The starting design is a 67-residue minibinder with two helices, set against a eumetazoan protein annotated as cyclin-dependent kinase 13.

Target sequence: MRGVNLLIFTHSHRRPYTNKVITLWYRPPELLLGEERYNLSVDIWSCGCILGELFVGKALFSSNQEFAQLELISRICGTPVPSVWPNIVNLPHYNVFKPKRIYPRRLRLEYNSLPESALDLLDKMLALDPSQRISASQTLDHPFISYVESTVIQNFV

Starting binder sequence: EEFLFEEMREIAKEYFKKIEKIRKSKSPEEIEKFLIQLAAEFIARAIRFALRKREREERRERKRRKR

Predicted starting complex, target first:
């Protein structure tokens, strides 16, 4: 149905190695391709995956292996290639990543049932090239987020 | 990191309580508006948490380089 995958976040189990599989689902393409630096754009991708999951009711990109994860991402977000991500050629695993095909980006078609402002934010949070991904401050100022912050703080005390 | 998921788990518990309360209102329009507001608030809290963590890491690095 809808809204049930929050159970992934609410279940505290005794075996933390399950978290390793779950964190793969929220890992951005640059880390999957071998980027070693961890910066805020990584967190933006993870939060984008969560935003989509809240509306869709299940994880957007669930797999158990890094290149399978990239394949799932590519099917929705488009295959990461230099024409849309120029610096991808510098990532350690780019030359060994062999996608099954070159997929177009179809994110807006796939999730067209989302409210327009949420879909716009999702599209910007799930940009393949981390340098083109929406920043944290831009996210907080996005209409989907900023309208709710001004209303919810005052109305749901 | 692991504690990002722990923080989001605690936030989600609060939201489950709010969702249960709202389902009693029986208005589908009110439920949809509430779920949209909840998603926006959840994302804002996650982003602010990530920002605060990054600021702490940057402060620690500055202090190590001064001394």
């Amino acid at each position: 149905m809808r809204g049930v995958n929050l159970l992934i976040f609410t279940h505290s189990h005794r075996r933390p190695y399950t978290n390793k599989v779950i964190t793969l689902w929220y890992r951005p393409p640059e880390l999957l391709l071998g980027e070693e630096r961890y910066n805020l754009s990584v967190d933006i991708w993870s939060c984008g995956c969560i935003l989509g999951e809240l509306f869709v009711g299940k994880a957007l990109f669930s797999s158990n292996q890094e290149f399978a994860q990239l394949e799932l991402i590519s099917r929705i977000c488009g295959t990461p290639v230099p024409s849309v991500w120029p610096n991808i050629v510098n990532l350690p695993h780019y030359n060994v990543f062999k996608p099954k095909r070159i997929y177009p980006r179809r994110l807006r078609l796939e999730y067209n049932s989302l409210p327009e402002s949420a879909l716009d934010l999702l599209d910007k949070m799930l940009a393949l090239d981390p340098s083109q991904r929406i920043s944290a401050s831009q996210t907080l100022d996005h209409p989907f987020i900023s309208y709710v912050e001004s209303t919810v703080i005052q109305n749901f005390v | 990191e692991e504690f990002l998921f722990e923080e989001m788990r605690e936030i989600a518990k609060e939201y489950f309580k709010k969702i249960e309360k709202i389902r009693k209102s029986k208005s589908p329009e009110e439920i949809e508006k509430f779920l949209i507001q909840l998603a926006a608030e959840f994302i804002a809290r996650a982003i602010r948490f990530a920002l605060r963590k990054r600021e702490r890491e940057e402060r620690r690095e500055r202090k190590r380089r001064k001394r």

All structures and changes in binding described here come from computer predictions, not laboratory measurements.

The binder's second helix makes most of the contacts. Its I36, A39, A40, F42, I43 and I47 cover a hydrophobic surface that includes target I50, L51, L54, F55, L140, F144 and I145. Binder R48 and R54 form salt bridges with target E149 and D43, respectively, while the first helix contributes F5, M8 and F16. Each design below edits the baseline, the best binder so far, and is compared with it.

## Design 1: K13R

Binder K13, in the first helix, only grazes target T10. With arginine in its place, predicted binding is unchanged. The pose shifts, and R13 finds no steady partner. Exchanging positive side chains at the edge of the interface seems to matter little, and the edit is dropped.

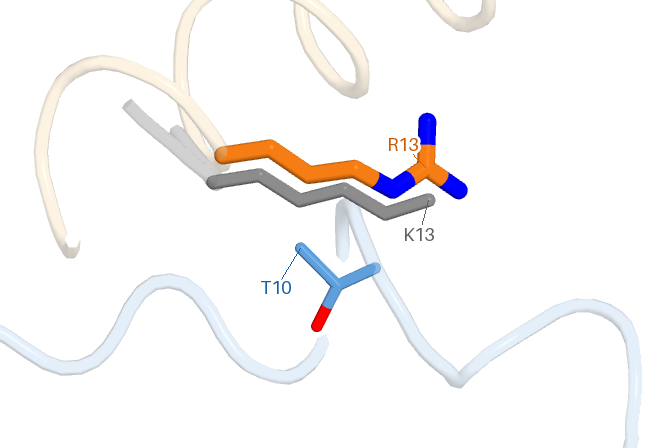
K13R near target T10, with the old side chain in gray, the new one in orange and target residues in blue. Dashes in these pictures mark polar contacts in a single prediction; only those that persist from model to model count as bonds in the text.

## Design 2: E6I

Binder E6, also in the first helix, has no lasting contact with the target. The isoleucine variant performs about the same in silico and is not kept. I6 makes no steady contact either, and the shifted pose trades some packing along the second helix. A hydrophobic side chain presumably needs a surface to bury against before it can help.

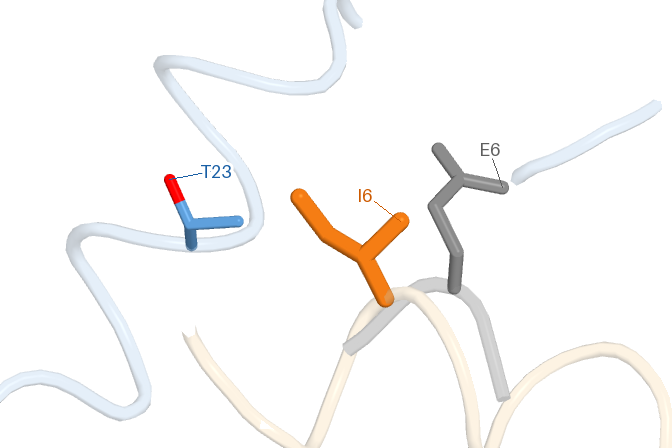
E6I near target T23, with the old binder laid onto the new pose.

## Design 3: F34Y/A40K/F42S

In the binder's second helix, F34 rests on target F156, A40 on target F144, I145 and V148, and F42 on target I50 and L54. The modelled interaction holds level, so the baseline stays.

In a shifted pose, Y34 still meets target F156, while K40 packs on target F144 and hydrogen-bonds to the backbone of target Y147. S42 loses the phenylalanine's contacts. Gains and losses may cancel, but they cannot be separated here.

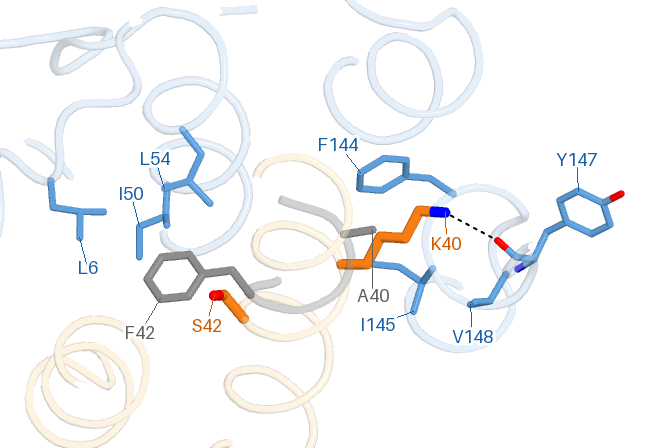
A40K and F42S with target I50, L54, F144, I145, Y147 and V148.

## Design 4: R9K

Binder R9, in the first helix, brushes target F9 and S12. Lysine leaves predicted binding unchanged and is not adopted. K9 only skims target N19. As the pose moves, binder F3 gains packing on target T23, R27 and L31, while binder I43 leaves target I50. New contacts evidently need not add up to a better interface.

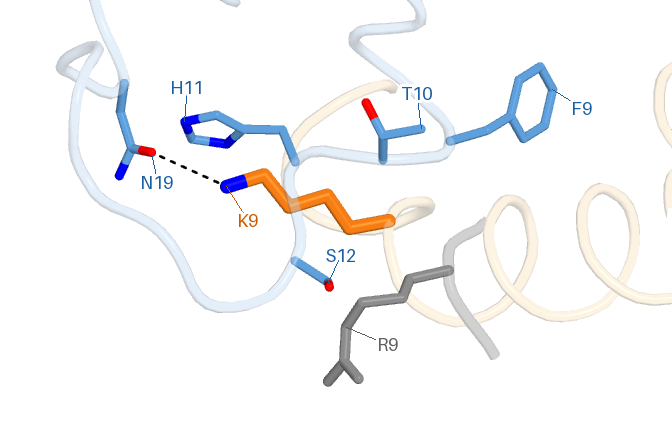
R9K beside target F9, S12 and N19.

## Design 5: R9K/A12Y/I43Y

R9K returns with tyrosines at binder A12, which lies lightly against target T10, and I43, which packs on target I50, L51 and I145. This design underperforms severely in silico and is discarded.

No reliable pose emerges, so there are no new contacts to interpret. Since R9K alone is neutral, suspicion falls on the tyrosines. A large ring with a polar hydroxyl could be hard to accommodate in the hydrophobic site around binder position 43, though A12Y may also contribute.

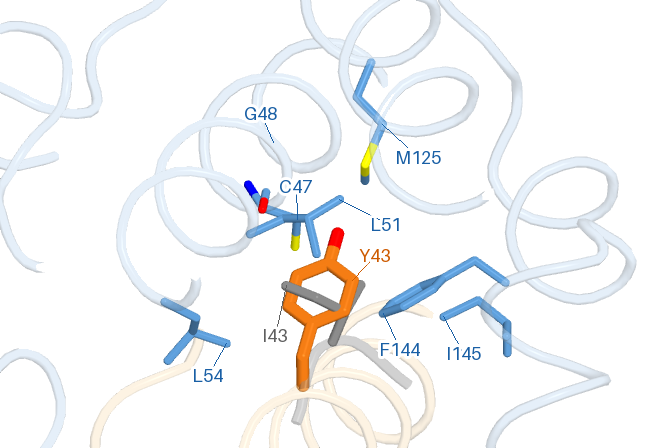
I43Y among target C47, L51, M125, F144 and I145.

## Design 6: M8L/A39L/R54D

Binder M8 touches target I50 from the first helix. In the second, A39 touches target F55, and R54 lies along target Y38, N39 and L40 while pairing with target D43. Predicted binding is reduced, and the baseline stands.

L8 now meets target F9, and L39 reaches target V4, L51, L54, F55 and F144. D54 keeps only target L40 and loses the salt bridge. Placing a negative charge near target D43 could be costly, as could crowding at binder position 39, but neither is tested alone.

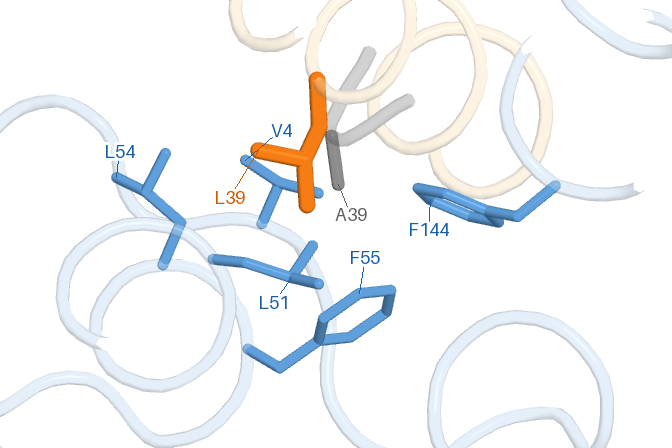
A39L with target V4, L51, L54, F55 and F144.

## Design 7: E2R

Binder E2, in the loop at the start of the chain, makes only glancing contact with target N19. Reversing its charge is predicted to improve binding, and E2R enters the baseline.

The pose shifts, and R2 forms a backbone hydrogen bond with target Y38. Binder F3 settles on target T23, R27 and L31, while binder I43 leaves target I50. Those same packing changes bring no benefit in design 4, so the hydrogen bond or the altered charge is a likelier explanation.

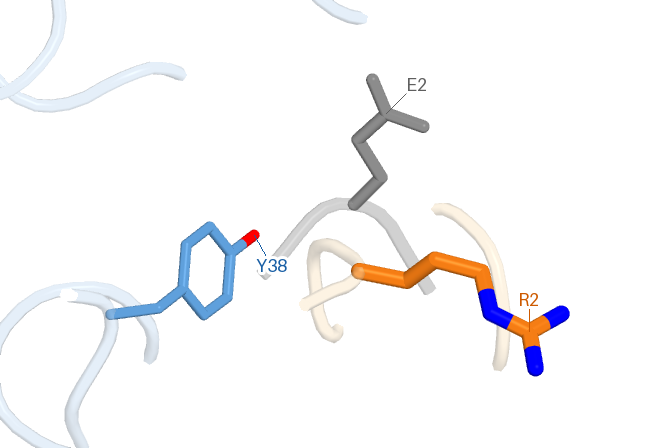
E2R and target Y38, with the old binder laid onto the new pose.

## Design 8: K33P

Binder K33 sits early in the second helix without a steady target partner. With proline there, the modelled interaction gets stronger, and K33P is carried forward.

P33 has no steady partner either. Elsewhere, binder F5 gains target T23 and loses I50, binder M8 gains target D43 and C47, and binder F3 loses target L31. Proline restricts the backbone and is often tolerated near the start of a helix, so it may help position the helices. Its own contacts do not explain the gain.

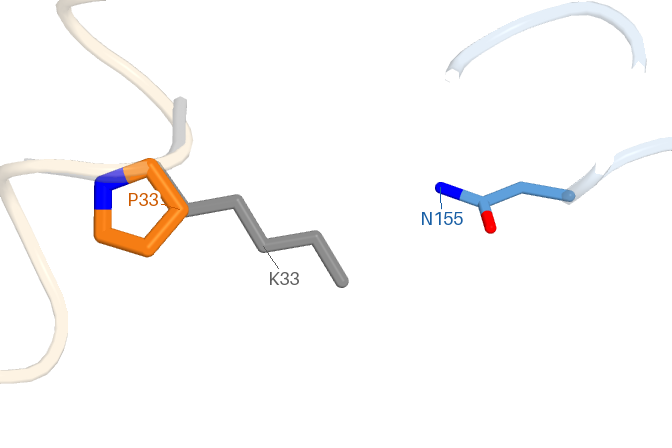
K33P near target N155.

## Design 9: R2Q

In the current baseline, binder R2 has just a faint contact with target Y38. Glutamine makes no appreciable difference to predicted binding, so arginine stays. The pose shifts, and Q2 has no steady contact. Because a neutral residue does about as well, the earlier gain may owe more to removing glutamate than to adding arginine.

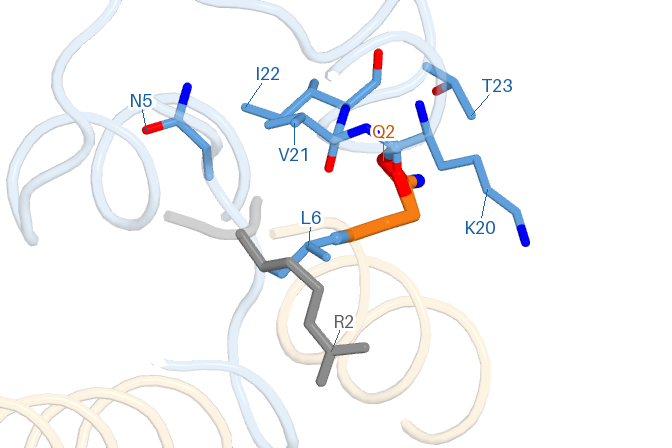
R2Q with target K20, V21, I22 and T23, and the old binder laid onto the new pose.

## Design 10: L35V

Binder L35, in the second helix, packs against target F55. Shortening it to valine leaves the modelled interaction about as strong, and leucine is retained. V35 still reaches target F55, suggesting that a smaller aliphatic side chain is enough for this contact.

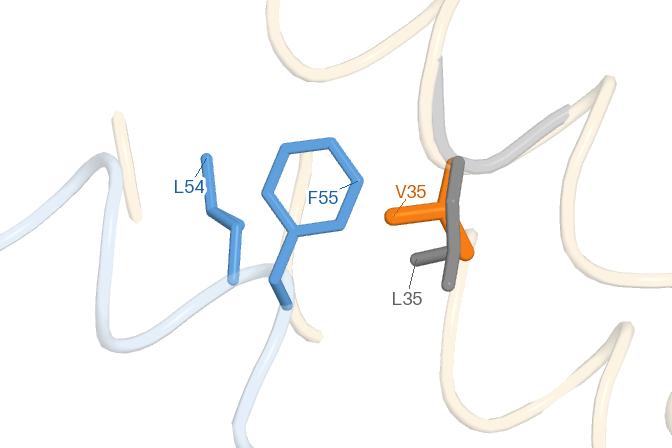
L35V beside target L54 and F55.

## Design 11: L35W

The same binder leucine, resting on target F55, now becomes tryptophan. Predicted binding is sharply reduced, and the edit is rejected.

W35 packs on target L54 and hydrogen-bonds to its backbone, but the F55 contact is gone. The pose shifts, and distant binder F3 loses target T23, Y38 and V42. Since leucine and valine both fit, the bulky indole probably displaces the binder, at a cost that its hydrogen bond cannot repay.

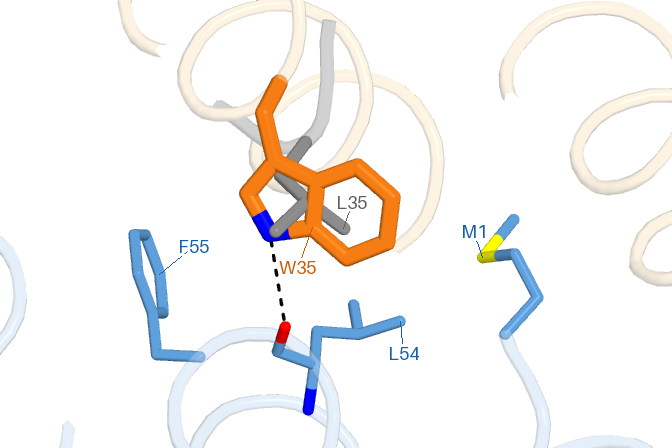
L35W with target M1, L54 and F55.

## Design 12: F16Y

Binder F16, in the first helix, now lies across target I50, E53 and L54. The tyrosine variant matches the baseline in silico and does not replace it. Y16 hydrogen-bonds to target E53 and packs on it and L54, but leaves I50. Binder F3 also gains target P28. The new polar contact may simply offset the lost hydrophobic one.

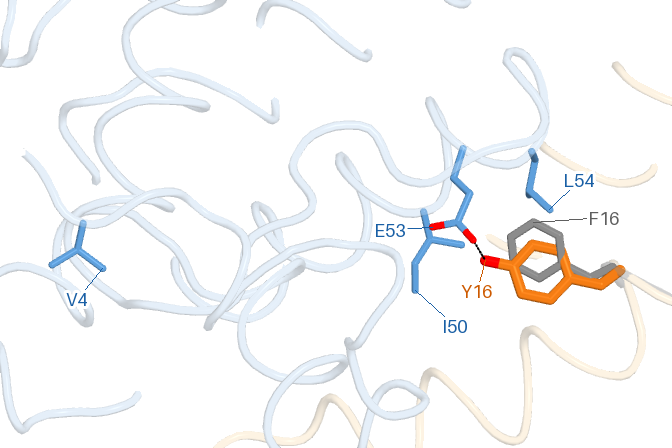
F16Y with target I50, E53 and L54.

## Design 13: F5L/M8L/R9M

These edits all fall in the binder's first helix. F5 packs on target T23 and Y26, M8 packs on target D43 and C47, and R9 hydrogen-bonds to target N19. The combination outperforms the baseline in silico and takes its place.

L5 preserves the phenylalanine's contacts, L8 keeps target C47, and M9 packs on target Y26 and I50. A flexible, nonpolar methionine plausibly suits that patch better than a charged residue, although no edit can be credited alone. M8L also appears in design 6, so its effect may depend on context, or the other edits there may account for that loss.

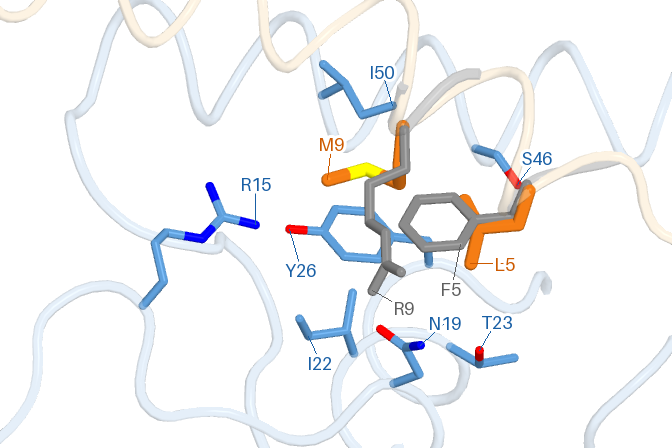
F5L and R9M with target N19, T23, Y26 and I50.

## Design 14: R54H

Binder R54 packs along target Y38, N39 and L40 and forms the salt bridge with target D43. With histidine, predicted binding is unchanged, and the edit is left behind. H54 keeps target N39 and L40 but loses Y38 and the salt bridge, while binder L51 slips off target L40. The bridge therefore looks dispensable, though an acidic residue here could still be unfavorable.

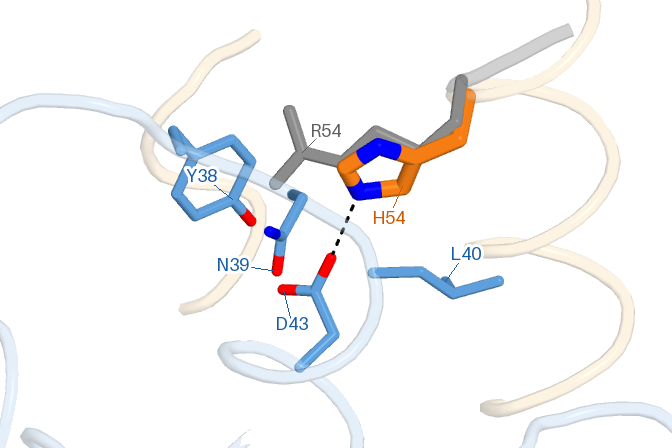
R54H with target Y38, N39, L40 and D43.

## Design 15: I43F

Binder I43, in the middle of the second helix, nestles among target C47, L51, M125 and I145. Phenylalanine is predicted to impair binding greatly, so isoleucine stays.

F43 touches the very same residues, so the contacts alone do not explain the drop. A rigid ring probably fits this site less well than a compact, branched chain. That would also agree with design 5, which puts tyrosine here.

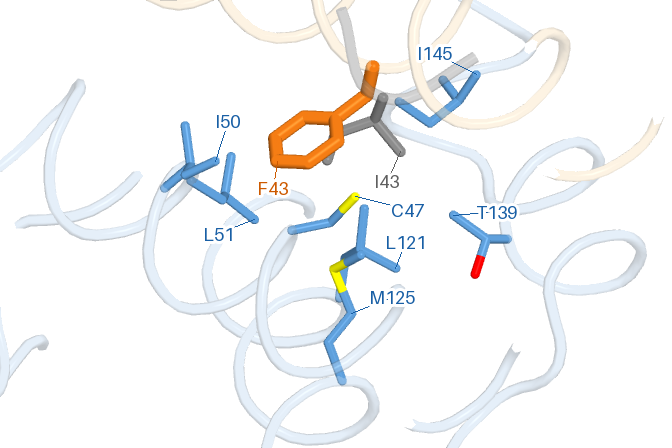
I43F among target C47, L51, M125 and I145.

## Design 16: Y15A/F16R/L51F

In the binder's first helix, Y15 grazes target L54 and F16 covers target I50, E53 and L54. In the second, binder L51 packs on target L40 and A136. The modelled interaction is neither stronger nor weaker, and the baseline remains.

A15 has no steady contact, R16 trades packing for a salt bridge with target E53, and F51 keeps only target L40. Smaller gains and losses appear elsewhere. As in design 12, a polar contact with target E53 may compensate for lost packing.

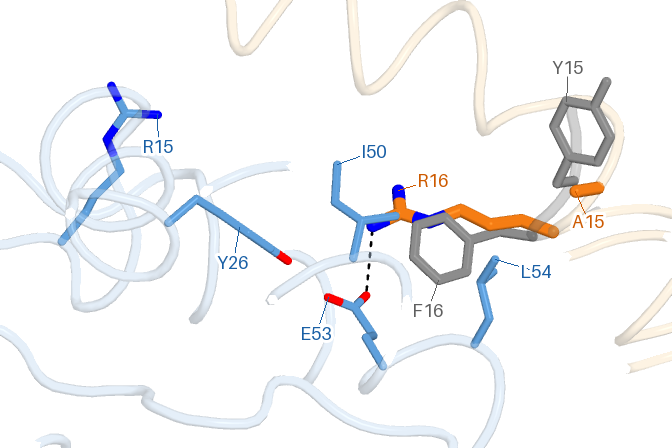
F16R and Y15A with target I50, E53 and L54.

## What the predictions favor

The best binder is design 13, carrying E2R/F5L/M8L/R9M/K33P. Its interface is modelled with confidence, and its predicted binding is greatly improved over the start.

Final binder sequence: ERFLLEELMEIAKEYFKKIEKIRKSKSPEEIEPFLIQLAAEFIARAIRFALRKREREERRERKRRKR

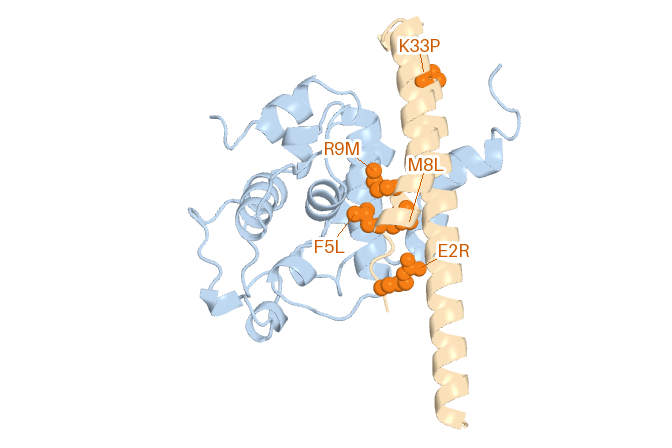
The final complex, with the target in pale blue, the binder in pale orange and side chains that differ from the start as orange spheres.

The predictions favor a hydrophobic second helix with side chains sized to fit. Binder I43 and I47 sit centrally, together covering target C47, L51, M125, A136, L140 and I145. Binder L35, I36, A39 and A40 cover the region around target F55 and F144. In the first helix, aliphatic residues at positions 5, 8 and 9 are favored as a group against target T23, Y26, C47 and I50. Away from this core, they favor proline at binder position 33, and arginine or glutamine over glutamate at position 2.

The edges allow more variety. Binder position 16 can pack on target I50 and L54 or make a polar contact with target E53. Binder R48 and R54 pair with target E149 and D43, although histidine also serves at position 54. The clearest things to avoid are aromatic rings at binder position 43 and tryptophan at 35, with a more tentative warning against an acidic residue facing target D43.